# Mutating a minibinder against a DarT domain-containing protein

A tryptophan on one of the target's helices is the landmark of this site, with other aromatic side chains and several acidic ones nearby. The target is a DarT domain-containing protein from Actinomycetes, possibly just one domain of it, and the design is a 70-residue minibinder. All structures and binding effects here were computed, not measured.

Target sequence: MFHVTSSSNRASILEHGLDWRRMGTAPGIAGSPAPEQEGCFLAPDEWTADWFVDMNNTGGPVDVWVVEGVDPADLVTSGEGYDYFPGVIPADRLRLVRADVPPVDDRAF

Starting binder: QARDYSGFSLASVERPIAILERLAEKLAEGDVAEIRLGKGISIRVRRSEESAVNRELRALYRERKRLRAQ

The two are predicted to dock like this:
Amino acid sequence: MFHVTSSSNRASILEHGLDWRRMGTAPGIAGSPAPEQEGCFLAPDEWTADWFVDMNNTGGPVDVWVVEGVDPADLVTSGEGYDYFPGVIPADRLRLVRADVPPVDDRAF
Amino acid sequence: QARDYSGFSLASVERPIAILERLAEKLAEGDVAEIRLGKGISIRVRRSEESAVNRELRALYRERKRLRAQ
Repeated sequence: MFHVTSSSNRASILEHGLDWRRMGTAPGIAGSPAPEQEGCFLAPDEWTADWFVDMNNTGGPVDVWVVEGVDPADLVTSGEGYDYFPGVIPADRLRLVRADVPPVDDRAF
Repeated sequence: QARDYSGFSLASVERPIAILERLAEKLAEGDVAEIRLGKGISIRVRRSEESAVNRELRALYRERKRLRAQ
């Protein structure tokens, strides 16, 4: 499985793993809402991960991580259509496979 | 033109479909639709991009139909 996120999260992920409490809180949100989900967004395969890379409109580069040891049956489908693992994924199950991928010019929209 | 979805499996093609359908639903309610995937990544579309969303959905539906026929 794969996780796609801003390259600004790389140091935190290397140190702490995929921890939704660190990733779901946006800097500068006054009275910050709860994280979108209590869990970690996961893509099922390389093609879906590449689709998420292409849909990124944050304006900055993203990293792609391989996630190991997560059973697809443990994933929860959000009301927004993506899947997430409802827990922390430790750093020793993560492998950085693409770093600093820029936004693509041919995004569909 | 829509993206080429020919590399997707039947199981994986459902993710872009579900997400784009949700974004299209949100556009019926406002000028901007957003799905946040966590800190540092989101998918945001404007009403002016609705025809592109529908074009991508049609390509995905064609690919899903093709995969189901295998």

Each variant was built on the running best and compared with it. Mutations always refer to the binder.

## Variant 1

P16Y, V45E, V53M and E56L together were expected to hurt binding badly. Binder Pro16 had rested against target Trp51, and the other three residues against target Phe109. The variant could not be placed reliably on the target, so its new contacts are unknown.

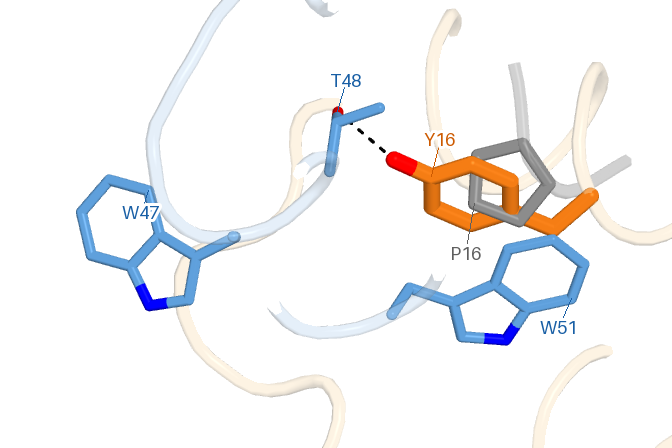
P16Y near target Trp47, Thr48 and Trp51, with the old side chain gray, the new one orange and target residues blue. The close-ups each come from a single predicted structure, whose polar contacts are dashed; the discussion ignores those that don't recur across predictions.

## Variant 2

E56R alone was also expected to hurt severely. Glu56, on the binder's second helix, had touched target Phe109, and the arginine version had no dependable binding position. The charge reversal or longer side chain may be responsible, but the old contact does not explain such a large loss.

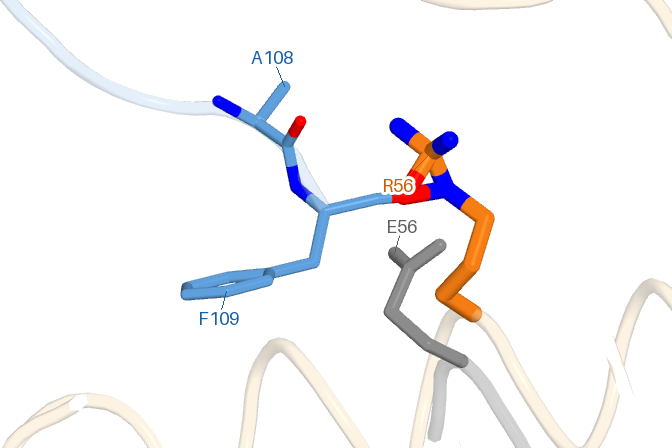
E56R beside target Ala108 and Phe109.

## Variant 3

The combination of G7F, R15L, R22Q and V53Y was expected to hurt greatly. Binder Arg15 and Arg22 had formed salt bridges with target Asp83 and Glu80, which neutral replacements cannot do. Binder Gly7 had grazed target Trp47, and Val53 had met target Phe109. No trustworthy complex emerged to identify the culprit.

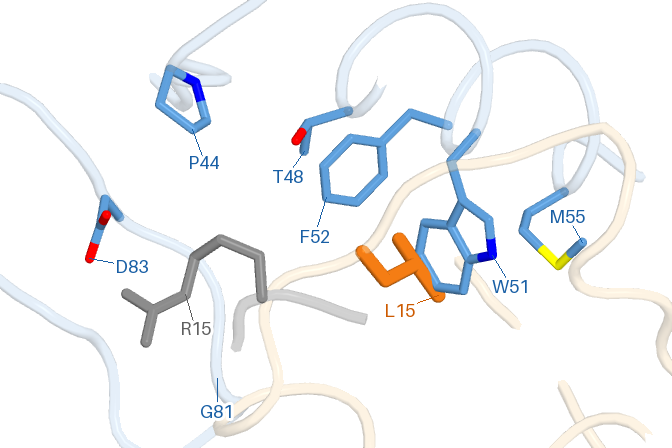
R15L, overlaid on the earlier design's pose, with target Trp51, Gly81 and Asp83.

## Variant 4

G40N, I43V and A52L were expected to hurt. On the binder's second strand, Asn40 traded glycine's backbone hydrogen bond with target Ser6 for a bond to target Ser8. The shorter Val43 kept target Phe52 and Met55 but lost Trp51, while Leu52 still touched target Phe109. Either loss could have mattered.

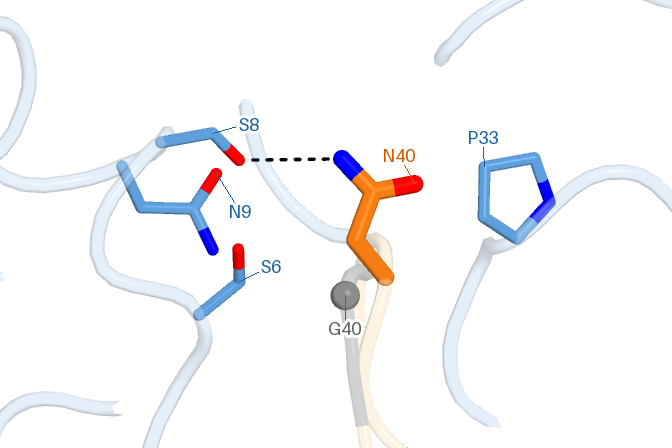
G40N near target Ser6, Ser8 and Asn9.

## Variant 5

With L20A, R22L and I43V, the expectation was that binding would be badly hurt. Binder Leu20 and Ile43 had both contacted target Trp51, and Arg22 had paired with target Glu80. Trimming both hydrophobic residues may have left the tryptophan poorly covered, but the modelled complex was too uncertain to tell.

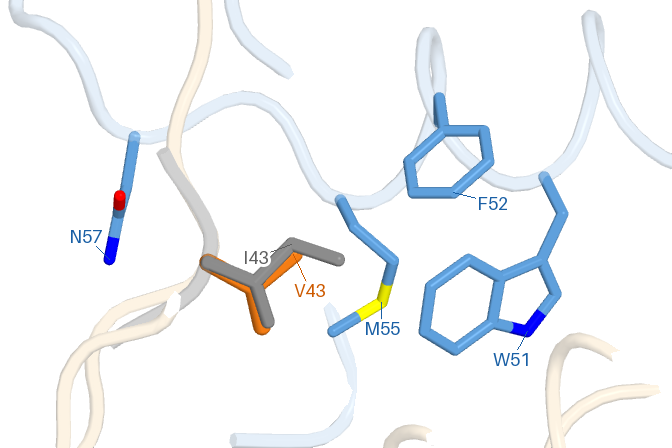
I43V with target Trp51, Phe52 and Met55.

## Variant 6

L37F was expected to help, and it became the running best. On the binder's first strand, phenylalanine met the same target residues as leucine: Phe41, Phe52 and Tyr82. Its larger, flat ring probably filled this aromatic pocket better. Elsewhere, binder Ser42 picked up target Ile29, and binder Lys39 left target Met23.

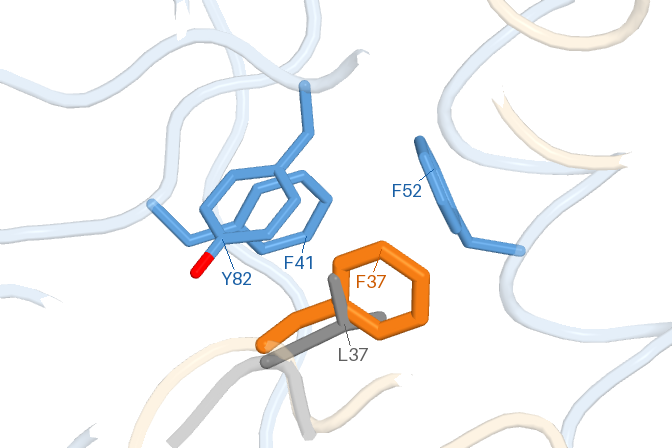
L37F among target Phe41, Phe52 and Tyr82.

## Variant 7

Adding R22A, R36T and I41L was expected to help, and all three were carried forward. Binder Leu41 kept target Val4 and Asn56 and also reached Phe41 and Phe52, perhaps because leucine branches farther from the backbone. Binder Ala22 and Thr36 gave up salt bridges to target Glu80 and Glu36, though Thr36 kept the backbone hydrogen bond to target Tyr82. Those bridges appeared dispensable here, but no single mutation can claim the gain.

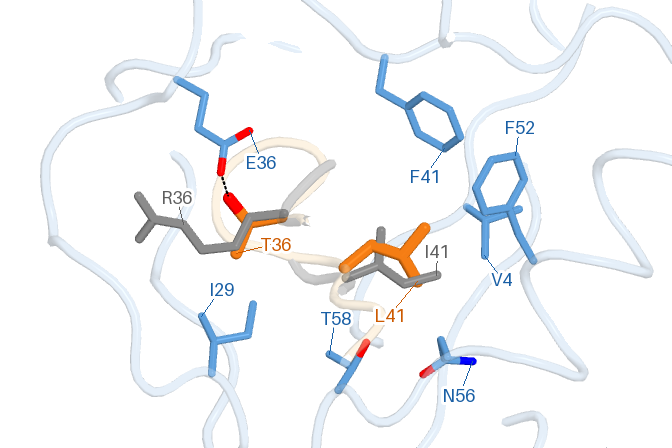
I41L and R36T with target Val4, Glu36, Phe41, Phe52 and Asn56.

## Variant 8

P16F, F37L and K39D were expected to hurt substantially. Binder Phe16 added target Thr48, but binder Tyr5 and Phe8 came off target Trp51, possibly crowded out. Leu37 undid the earlier pocket substitution. Binder Asp39 exchanged lysine's contacts with target Gly24 and Ala26 for His3, Thr5, Asn9 and Met23.

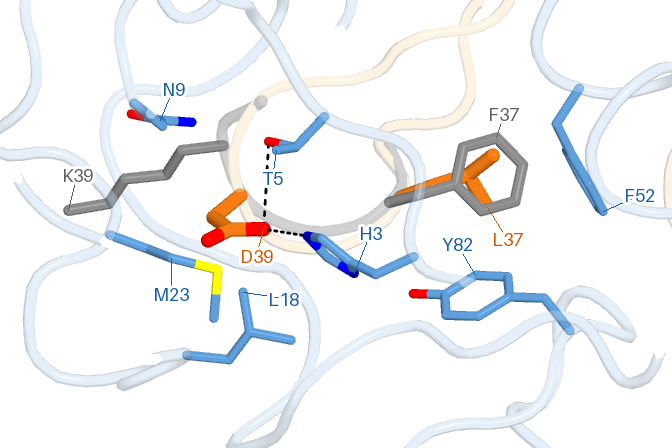
K39D and F37L with target His3, Thr5, Asn9, Met23, Phe52 and Tyr82.

## Variant 9

G7R, L20M and R44E were expected to make little difference, and were not kept. Binder Arg7 engaged target Trp47, and Met20 added target Met55 to leucine's contacts, while binder Tyr5 lost a hydrogen bond to target Trp51. Binder Glu44 retained the backbone bond to target Asn57, which may explain why a charge reversal was tolerated.

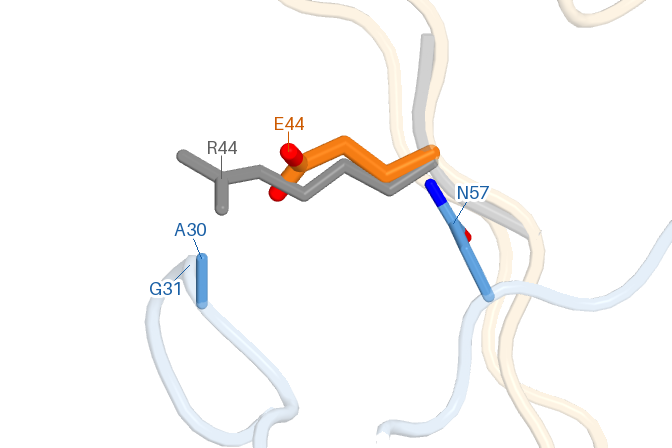
R44E near target Ala30, Gly31 and Asn57.

## Variant 10

S12H, T36N and F37V were expected to hurt a great deal. Binder His12 and Asn36 kept their predecessors' hydrogen bonds and added contacts with target Trp47 and Glu36, respectively. Val37 still touched the aromatic pocket but probably underfilled it, and binder Phe8 lost target Trp51.

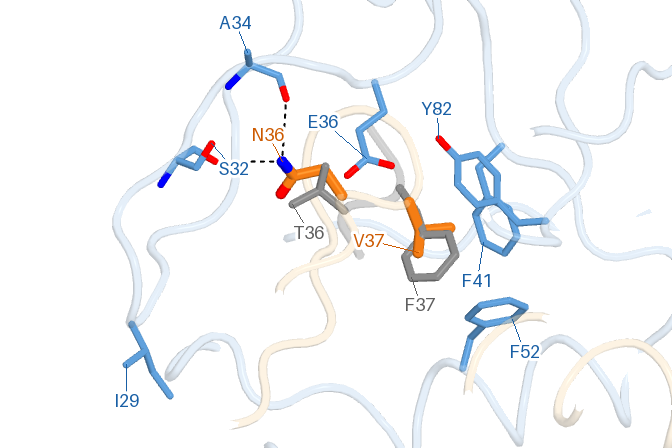
F37V and T36N with target Glu36, Phe41, Phe52 and Tyr82.

## Variant 11

Together, I19R, K39V and G40M were expected to hurt heavily. Binder Ile19 had lain against target Trp51 and Phe52, probably an awkward place for a charge. Binder Lys39 and Gly40 had made backbone bonds with target Ala26 and Ser6. The prediction offered no credible arrangement for the replacements.

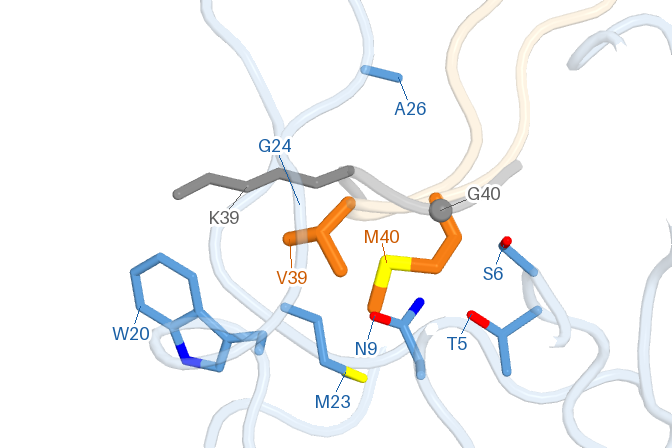
K39V and G40M near target Ser6, Gly24 and Ala26.

## Variant 12

R15K, A18D and F37Y were expected to hurt markedly. Binder Lys15 preserved the salt bridge to target Asp83. Asp18 only brushed target Gly81, which alanine had rested against, and brought a like charge near target Glu80. Tyr37 kept phenylalanine's partners, but binder Leu41 lost target Phe41, so the pocket may lack room for a hydroxyl.

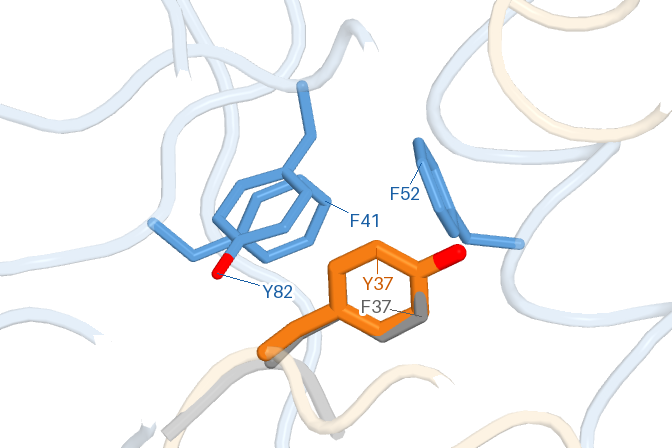
F37Y among target Phe41, Phe52 and Tyr82.

## Variant 13

For I35L, F37L, I43F and E49D, the expected effect was again to hurt binding badly. Binder Leu35 swapped target Tyr82 for Glu36, and binder Lys26 lost its salt bridge to target Glu80. The other three mutated positions kept their partners, although leucine at 37 had already fared worse than phenylalanine in isolation.

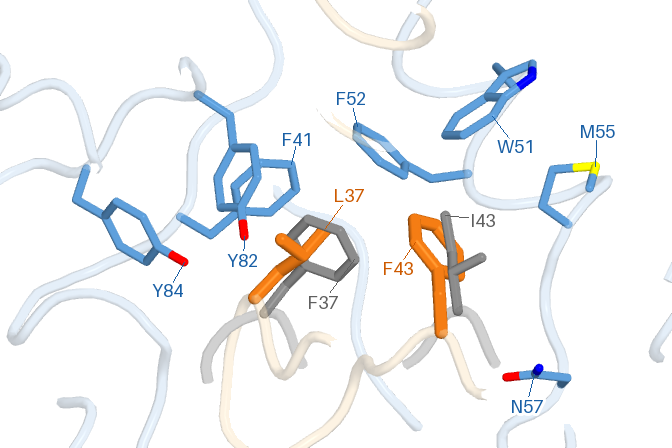
I43F and F37L with target Phe41, Trp51, Phe52, Met55 and Tyr82.

## Variant 14

F8Q, K26L and A52M were expected to hurt considerably. In the binder's opening loop, Gln8 held target Trp47 but lost Thr48 and Trp51. Binder Leu26 gave up target Glu80, and Met52 moved from target Phe109 to Arg107. Binder Arg15 also lost its bridge to target Asp83, so both aromatic packing and charge pairing probably suffered.

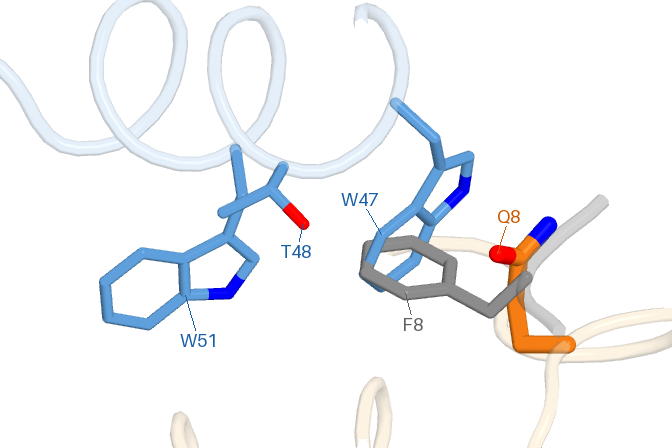
F8Q with target Trp47, Thr48 and Trp51.

## Variant 15

On its own, S9P was expected to hurt. Serine had only skimmed target Asp45, whereas proline sat against target Trp47. However, binder Arg3 and Phe8 both lost target Trp51, suggesting that the rigid proline repositioned the loop.

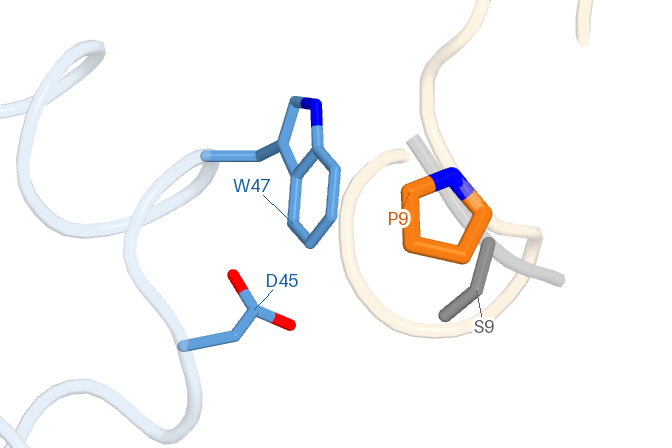
S9P near target Asp45 and Trp47.

## Variant 16

F37M, K39L, I43D and E49R were expected to hurt sharply. They removed the binder's ring from the aromatic pocket and put a carboxylate where Ile43 had met target Trp51, Phe52 and Met55. Both are plausible liabilities, but the binding geometry was too uncertain to separate them from the two loop mutations.

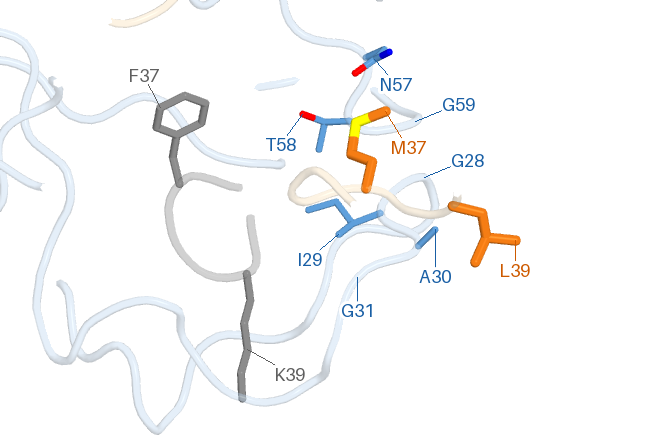
K39L and F37M, overlaid on the earlier design's pose, with target Ile29, Ala30, Asn57 and Thr58.

## Variant 17

S9P, K39D, E49Q and E63R were expected to help, giving a new running best. Binder Pro9 again met target Trp47, but this time binder Phe8 stayed on target Trp51. Asp39 lay against target Met23 and Gly24. Gln49 turned a packing contact with target Phe109 into a hydrogen bond to its backbone, while position 63 stayed clear of the target. S9P and K39D had both appeared in losing variants, so their value may depend on context.

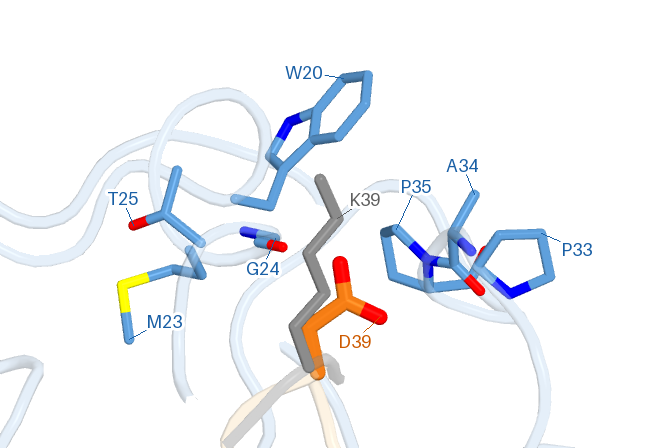
K39D near target Trp20, Met23 and Gly24.

## The resulting design

Variant 17 was the overall best, carrying S9P, R22A, R36T, L37F, K39D, I41L, E49Q and E63R. It was predicted to bind far better than the start, with a confidently modelled interface.

Final binder: QARDYSGFPLASVERPIAILEALAEKLAEGDVAEITFGDGLSIRVRRSQESAVNRELRALYRRRKRLRAQ

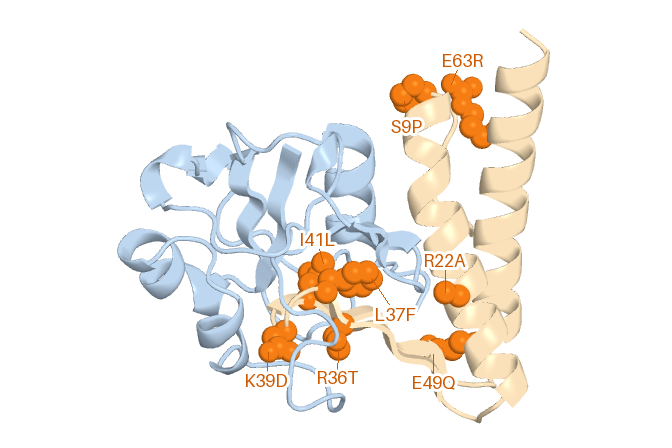
The final complex, with the target pale blue, the binder pale orange and side chains that differ from the start as orange spheres.

## What this target wants

The predictions favor hydrophobic coverage of the target's aromatic residues. The clearest case is binder Phe37 against target Phe41, Phe52 and Tyr82, with binder Leu41 alongside. Every variant that replaced this phenylalanine did worse, though each carried other mutations.

Target Trp51 was covered by binder Tyr5, Phe8, Pro16, Ile19, Leu20 and Ile43, and target Phe109 by binder Leu20, Ile43, Val45, Ala52 and Val53. The predictions favor keeping these largely nonpolar, and preserving Phe8's contact with Trp51 in particular.

Among polar contacts, they favor retaining binder Arg15 and Lys26 opposite target Asp83 and Glu80, and Gly40 with its backbone bond to target Ser6. The arginines at binder positions 22 and 36 appeared unnecessary.

They argue against arginine at binder position 56 and, less directly, against charges at 19 or 43 and a shorter side chain at 43. Extra contacts alone were no guarantee of better predicted binding, especially when existing aromatic packing was lost.